Biochemist: The target is an HTH cro/C1-type domain-containing protein: MDAELEQILDGIGPRLRTLRRDRGLTLEALAATTGISVSTLSRLESGRRRPTLDLLIPLARAHRVALDQLVAAPATGDPRVHLTPVRKGNGSILVPLTQYPGRVQVFKHVLAPREPKLVTHDGYEWLYVLAGQLRLILGEHECTLHAGEVAEFDTREPHWFGPADTSAVEILHLFGPRGDQAVVRTRPPATHPTSTTTPPPPELSGYVDTDAGR

The starting minibinder has 65 residues: SMTEEELKAVVIRLFKEEKGYDPSDQKAKDILKLAIALEQGAVDDDFDLDFFKKIVRMIARLNLV

Modelled complex:
Amino acid sequence: MDAELEQILDGIGPRLRTLRRDRGLTLEALAATTGISVSTLSRLESGRRRPTLDLLIPLARAHRVALDQLVAAPATGDPRVHLTPVRKGNGSILVPLTQYPGRVQVFKHVLAPREPKLVTHDGYEWLYVLAGQLRLILGEHECTLHAGEVAEFDTREPHWFGPADTSAVEILHLFGPRGDQAVVRTRPPATHPTSTTTPPPPELSGYVDTDAGR
Amino acid sequence: SMTEEELKAVVIRLFKEEKGYDPSDQKAKDILKLAIALEQGAVDDDFDLDFFKKIVRMIARLNLV
Repeated sequence: MDAELEQILDGIGPRLRTLRRDRGLTLEALAATTGISVSTLSRLESGRRRPTLDLLIPLARAHRVALDQLVAAPATGDPRVHLTPVRKGNGSILVPLTQYPGRVQVFKHVLAPREPKLVTHDGYEWLYVLAGQLRLILGEHECTLHAGEVAEFDTREPHWFGPADTSAVEILHLFGPRGDQAVVRTRPPATHPTSTTTPPPPELSGYVDTDAGR
Repeated sequence: SMTEEELKAVVIRLFKEEKGYDPSDQKAKDILKLAIALEQGAVDDDFDLDFFKKIVRMIARLNLV
């Protein structure tokens, strides 16, 4: 079995658990719907049972997802992601760059010129300027970001961002699973939230390290 | 203009149209939060509801939340 196939198979169990938990289902309820025993479902989710098509098809139907959503692999083995833009009436274009549930959601956003209007909402913005110039208004502060520059902020602060001129600006958005701060990788924060003697690298605050090798 | 509660009702309806089942309350809230962030307009004034709906359908189709 090649390494790619093994990696695909190893990802199925956690994905099945996520789908079930997202729908508020117990293993017992899912067993009743699919005809798969609770013990088999448990072993599938933990990776102790190799998934087979006769198990995955009822699960895909019960969760109302395409089978390829369960396996998280391109149908053709092609690693390239097929992108489907979403267009706004003003010419802005939003492109999802991730295809599956995950800890990080990535979007490319082509922002057409628009009038500033400060907004607030729950969430956290992380943006990276790909091309053009971005005007950012955050509370009483205003700045312009150029290609290669990054801004991040709590979106409960009044804010607006868009093109700094009459040309579109292209950015990447990086979000956590609920539009919150993305936690990519970090060390657990110290128990004393004091600053360091050197500025930390640009990283998302509040991270928890999954590996504390010190 | 629409309230966030009314937008949440739109999220629930569109999710059901795309997926064939109702989202949990928490999933509807999570989708709403992400879609508002991506739409970037004022909910009460400068909000593009058509774009918001497209974003919600995309999130649902791709299982992003």

Where does it sit?

Structural biologist: On a face of strands and loops. The binder's second helix lies against target H121, F107 and F175, its third crosses target V86 to K88, L94 and P96, and the loop between them reaches target H109, R114 and F161. Every structure and binding verdict here is a computed prediction, with nothing measured.

Biochemist: Predict which way Y21M in the binder shifts affinity.

Structural biologist: Neither way; affinity is likely unchanged. This loop position has no steady target contact as tyrosine or methionine. Binder Q40 loses a hydrogen bond to target H109, at no evident cost. The parent sequence stays.

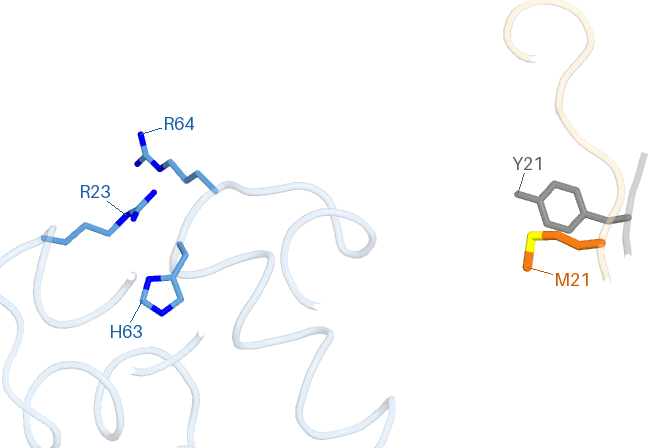
Y21M with target R23, H63 and R64; close-ups show the old side chain in gray, the new in orange and target residues in blue. Dashes in these pictures mark polar contacts in a single prediction; a bond that most other predictions lack is treated as absent in the text.

Biochemist: Which direction does predicted affinity move with F47D?

Structural biologist: Upward. In the third helix, F47 makes no lasting contact, whereas aspartate rests against target K88 and G89 and hydrogen-bonds to the G89 backbone. A small polar group probably suits that exposed backbone better than a ring. Binder Q40 also gains a hydrogen bond to the target's F161 backbone. This mutant becomes the parent sequence.

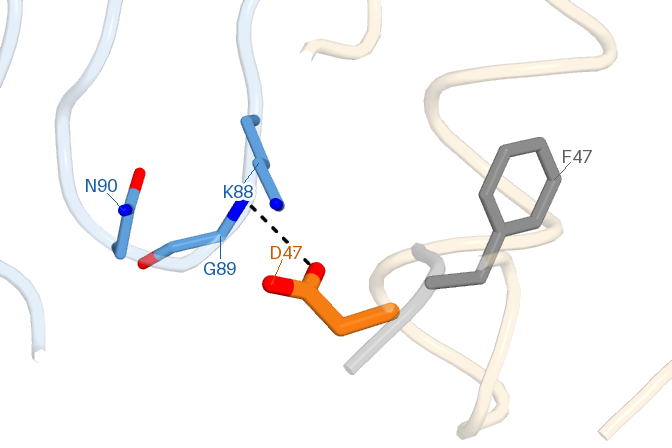
F47D with target K88, G89 and N90, the old binder laid onto the new pose.

Biochemist: Quick sanity check on L38F with V43I: gain, loss, or wash?

Structural biologist: A predicted loss, so neither is kept. L38, in the second helix, nestles against target L94 and F107. Phenylalanine also reaches target H109 and H173, but the binder shifts, and its L34 and A37 leave target F107 and F175 respectively. The ring may be too bulky. Loop position 43 makes no steady contact either way, though its share cannot be separated.

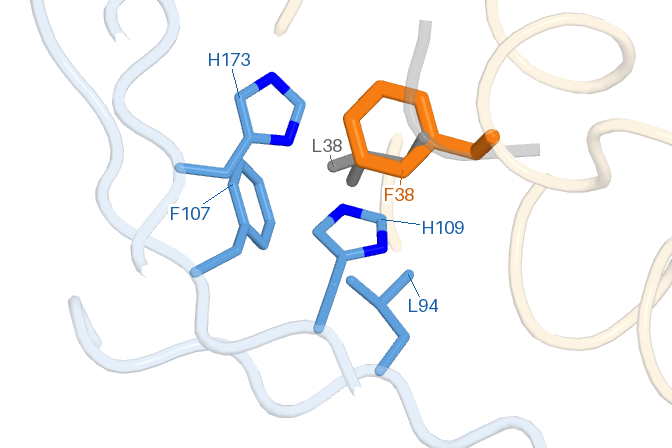
L38F with target L94, F107, H109 and H173.

Biochemist: Evaluate E4K with A37M: better binder, worse, or equivalent?

Structural biologist: Better, by prediction, and both join the parent sequence. A37, in the second helix, touches only target F175. Methionine extends to target H121, G123, Y124, E125 and T155 as well, apparently filling space that alanine leaves empty. In the first helix, K4 forms a salt bridge with target D122, where E4 had no partner. Either mutation could contribute.

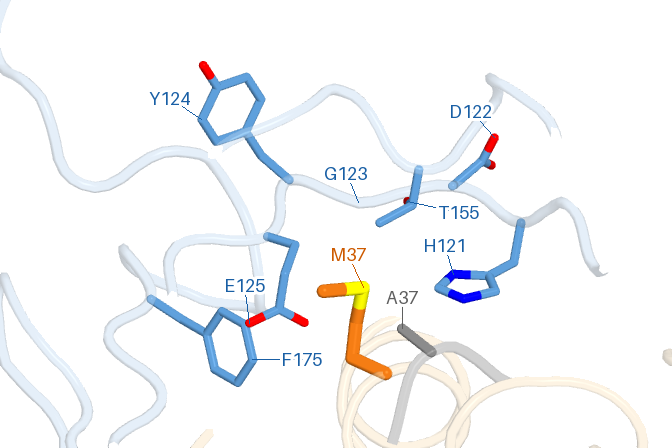
A37M with target H121 through E125, T155 and F175.

Biochemist: Explain briefly how D30E with N63D changes binding.

Structural biologist: It should leave binding as is. Either acid at position 30, in the second helix, pairs with target R178. Near the binder's tail, N63 grazes target Y100 and P101, while aspartate settles against P101. The chemistry changes little, and the parent sequence stands.

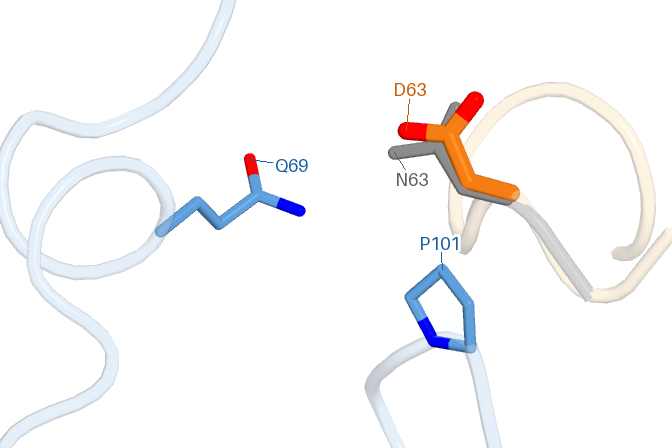
N63D with target Q69 and P101, the old binder laid onto the new pose.

Biochemist: Which way would you predict G41V shifts affinity?

Structural biologist: Downward, so G41 stays. This loop glycine only brushes target V119 and H121. Valine makes no steady contact, and neighbouring Q40 loses its hydrogen bond to the target's F161 backbone. The loop may need a backbone shape that glycine adopts easily and branched valine resists.

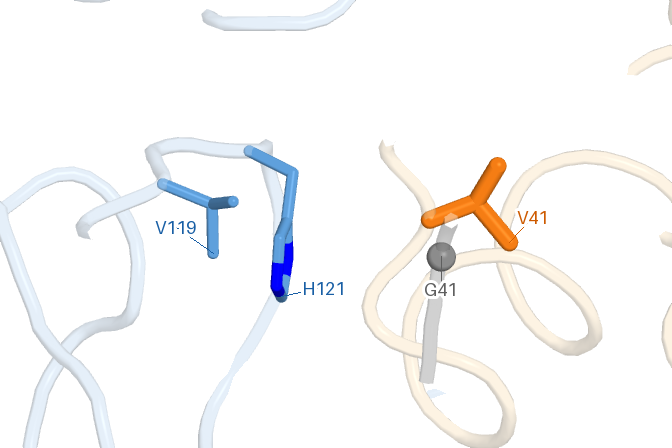
G41V with target V119 and H121.

Biochemist: Where does affinity move with F51L and V65Y?

Structural biologist: Sharply downward in the prediction; neither is kept. From the third helix, F51 spreads over target V86, R87, K88 and L94, while leucine reaches only K88. Terminal position 65 skims the target around R178 with either side chain. I suspect the lost aromatic coverage, although the mutations come together.

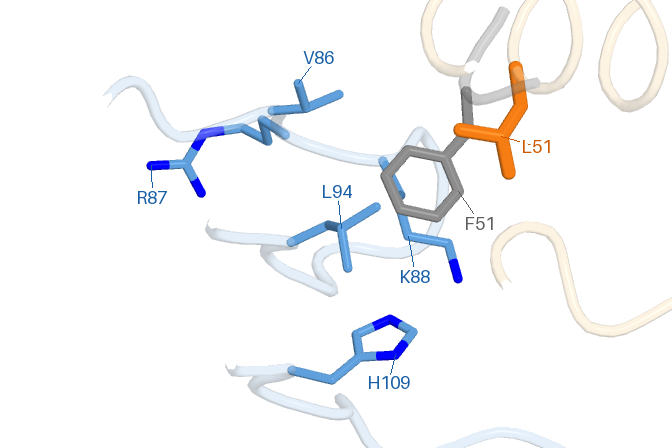
F51L with target V86, R87, K88, L94 and H109.

Biochemist: Gain, loss, or wash for Q40E?

Structural biologist: A predicted wash. Q40 leans on target H109 and F161 and hydrogen-bonds to the F161 backbone. Glutamate gives up F161 for a salt bridge to target K88, hydrogen bonds to S92, H109 and R114, and contact with L111. The cost of stripping water from a charge may offset those additions. The parent sequence keeps Q40.

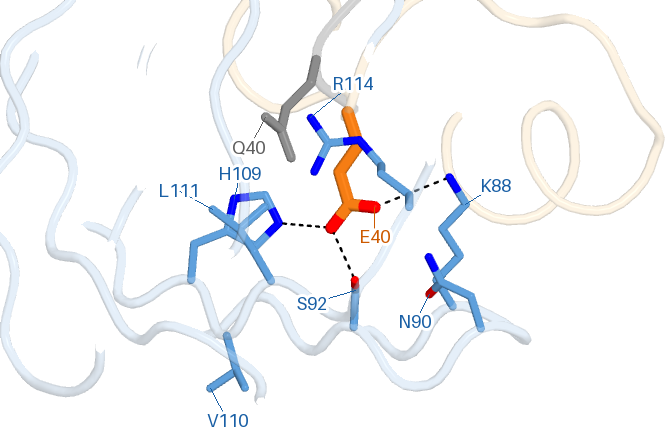
Q40E with target K88, S92, H109, L111 and R114.

Biochemist: Evaluate D30Q with M58G: better, worse, or equivalent?

Structural biologist: A worse binder is expected, and both are dropped. Q30 still touches target R178 but cannot form the salt bridge. M58, in the third helix, covers target V86, P96 and F107; glycine leaves that hydrophobic patch bare and tends to loosen helices. Either loss could matter.

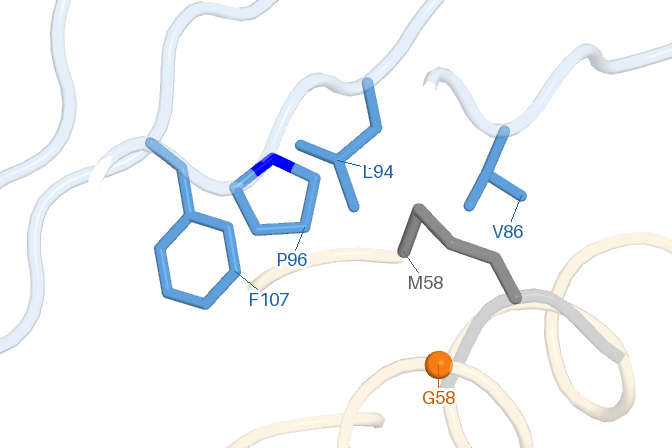
M58G with target V86, L94, P96 and F107.

Biochemist: What do K33E and F51R do to binding?

Structural biologist: They severely erode predicted binding, so the parent sequence stays. K33, in the second helix, touches target D122 and pairs with D180; glutamate instead brings like charge near D122. R51 contacts target K88 and N90 but abandons V86, R87 and L94. The binder shifts, and its D30 loses target R178. Repulsion and lost hydrophobic contact are both plausible causes.

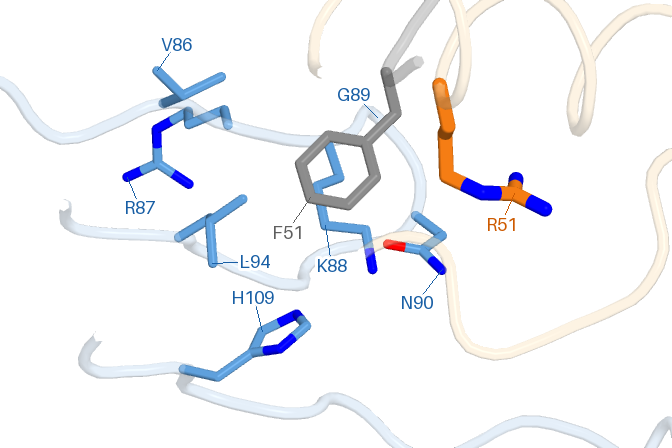
F51R with target V86 through N90, L94 and H109.

Biochemist: Predict the direction for M37R with Q40W.

Structural biologist: Downward; affinity likely drops, and neither is kept. R37 forms a salt bridge with target E125 and hydrogen-bonds to the Y124 and G179 backbones, but loses methionine's close fit against G123, Y124 and T155. W40 adds contact with target L111 and R114 while giving up the hydrogen bond to F161. Binder K33 also loses target D122 and D180. The new contacts apparently do not repay those lost.

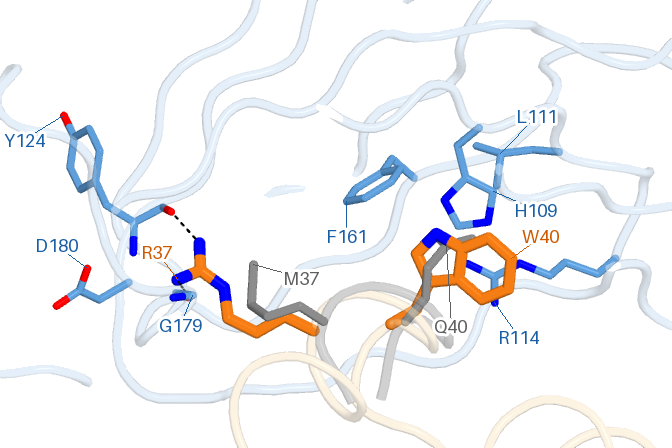
M37R and Q40W with target H109, L111, R114, Y124, F161, G179 and D180.

Biochemist: Which direction does affinity take with Q40T and L62K?

Structural biologist: Upward, as modelled, making this the parent sequence. T40 still sits against target H109 and F161, and trades the F161 hydrogen bond for side-chain and backbone bonds to R114. At the end of the third helix, K62 rests on target P96 as leucine does. A compact, neutral polar residue may suit position 40, but the credit cannot be divided.

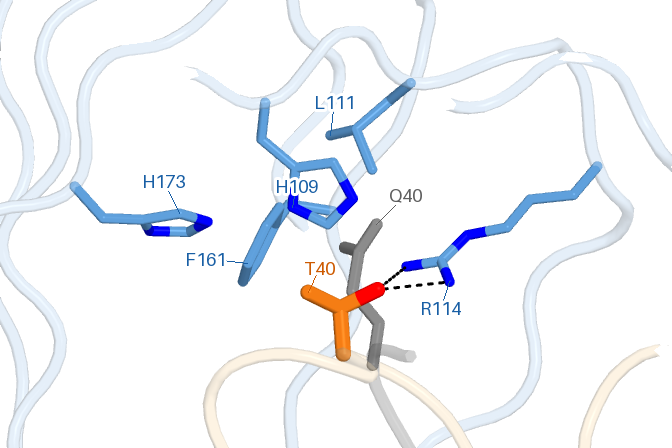
Q40T with target H109, L111, R114, F161 and H173.

Biochemist: Quick check on M37K: gain, loss, or wash?

Structural biologist: A computed loss, so methionine stays. Lysine retains target H121 and F175 and hydrogen-bonds to the D122 and Y124 backbones, but no longer fits against G123, E125, T155 or G179. As a lone mutation, it suggests this pocket prefers an uncharged chain, despite the acids nearby.

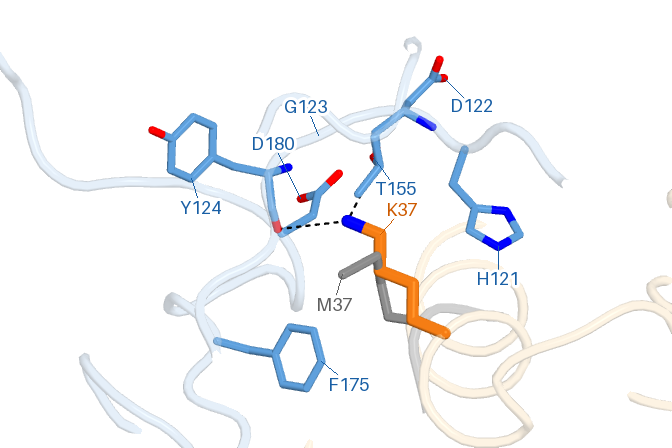
M37K with target H121 through Y124, T155, F175 and D180.

Biochemist: Is D44Y with F51V better, worse, or equivalent?

Structural biologist: Predicted to be far worse, and both are discarded. In the binder's loop, Y44 touches target K117 but forfeits aspartate's salt bridge. V51 keeps only target K88, the binder shifts, and its E39 loses a salt bridge to K88. Each F51 replacement so far accompanies a steep fall, which implicates the ring, though always alongside another mutation.

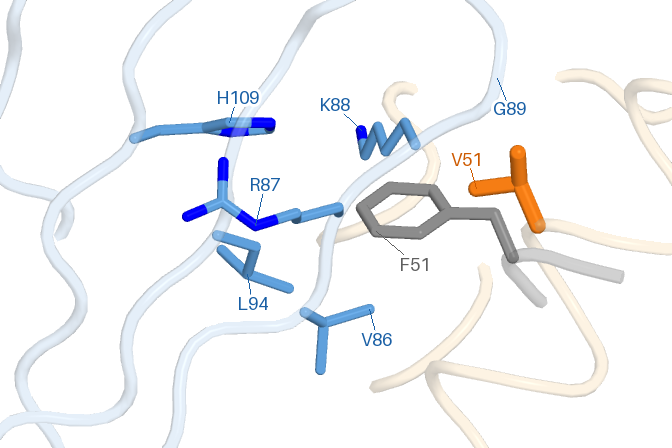
F51V with target V86 through G89, L94 and H109.

Biochemist: Explain briefly the effect of K33W with I36L.

Structural biologist: They likely weaken binding, so the parent sequence holds. K33 lies against target D122 and R178; tryptophan keeps R178 and hydrogen-bonds to the D122 backbone. Along the same helix, I36 sits on target H121, which leucine hardly reaches. The binder moves, pulling its M37 away from target G123, Y124 and E125, which may be the real cost.

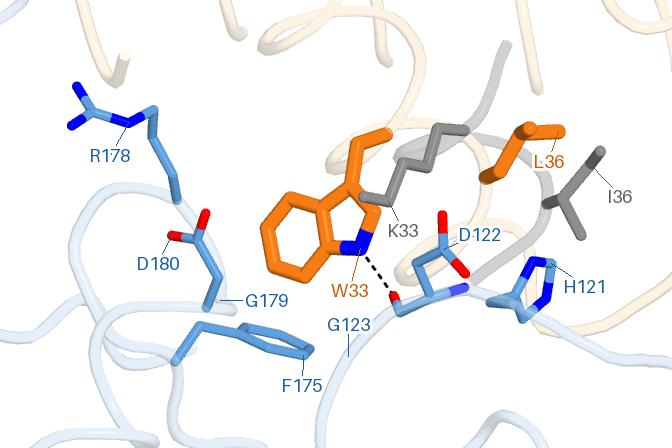
K33W and I36L with target H121, D122, G123, F175 and R178 through D180.

Biochemist: Predict the shift in affinity for M37S with L38I.

Structural biologist: Probably downward, and neither is carried forward. Serine reaches only target F175, vacating the rest of methionine's pocket. I38 keeps leucine's contacts with target L94, F107 and F175. The emptied pocket seems the likelier cause, though isoleucine is not tested alone.

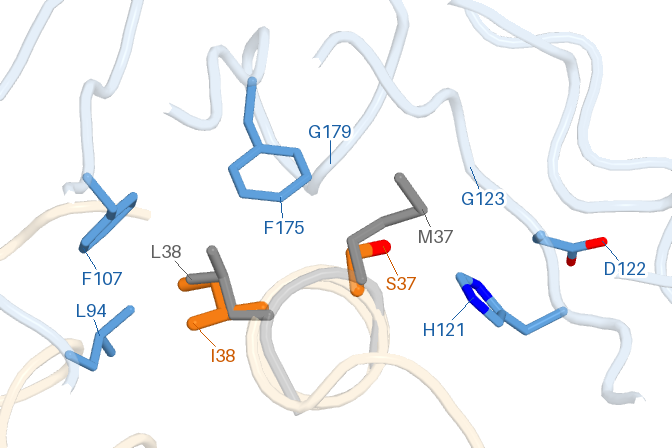
M37S and L38I with target L94, F107, H121, D122, G123, F175 and G179.

Biochemist: Which way does affinity move with K27L and E39R?

Structural biologist: Downward in the prediction, so both are dropped. Position 27, early in the second helix, has no steady contact with either residue. At the helix's far end, E39 pairs with target K88, while arginine shares that lysine's charge and finds no partner. The broken salt bridge is the simplest explanation.

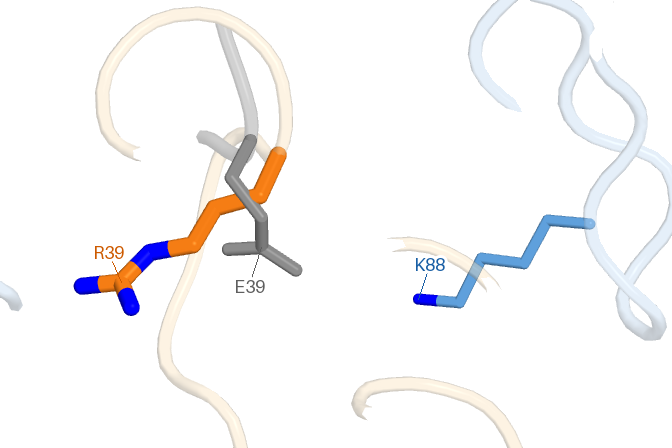
E39R with target K88.

Biochemist: Which design comes out best overall?

Structural biologist: The one carrying E4K, A37M, Q40T, F47D and L62K: SMTKEELKAVVIRLFKEEKGYDPSDQKAKDILKLAIMLETGAVDDDDDLDFFKKIVRMIARKNLV

It is predicted to bind far better than the start, with a confidently modelled interface, although K4's salt bridge to target D122 does not persist in it.

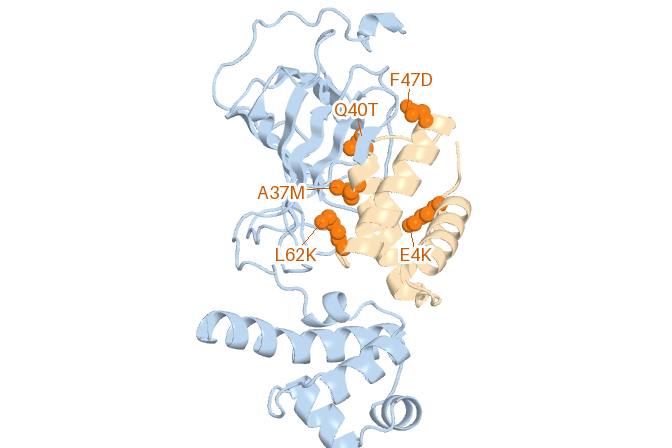
The final complex, target pale blue and binder pale orange, with side chains that differ from the start as orange spheres.

Biochemist: So what does this target want from a binder?

Structural biologist: The predictions favor well-fitted hydrophobic side chains at the centre: F51 across target V86 to K88 and L94, M37 between target H121 and F175, L38 on target L94 and F107, and M58 on target V86 and P96.

Around them, they favor binder D47 at the target's G89 backbone, a compact polar T40 by target R114, and glycine at 41. Binder acids facing the target's positive residues also look useful: E39 at K88, D44 at K117 and D30 near R178.

They disfavor replacing the ring at 51, putting charge or a short side chain at 37, adding bulk at 38 or 41, and reversing the charge at 33 or 39, though much of that evidence comes from paired mutations. Extra contacts alone do not reliably raise predicted affinity, especially when they displace the central ones.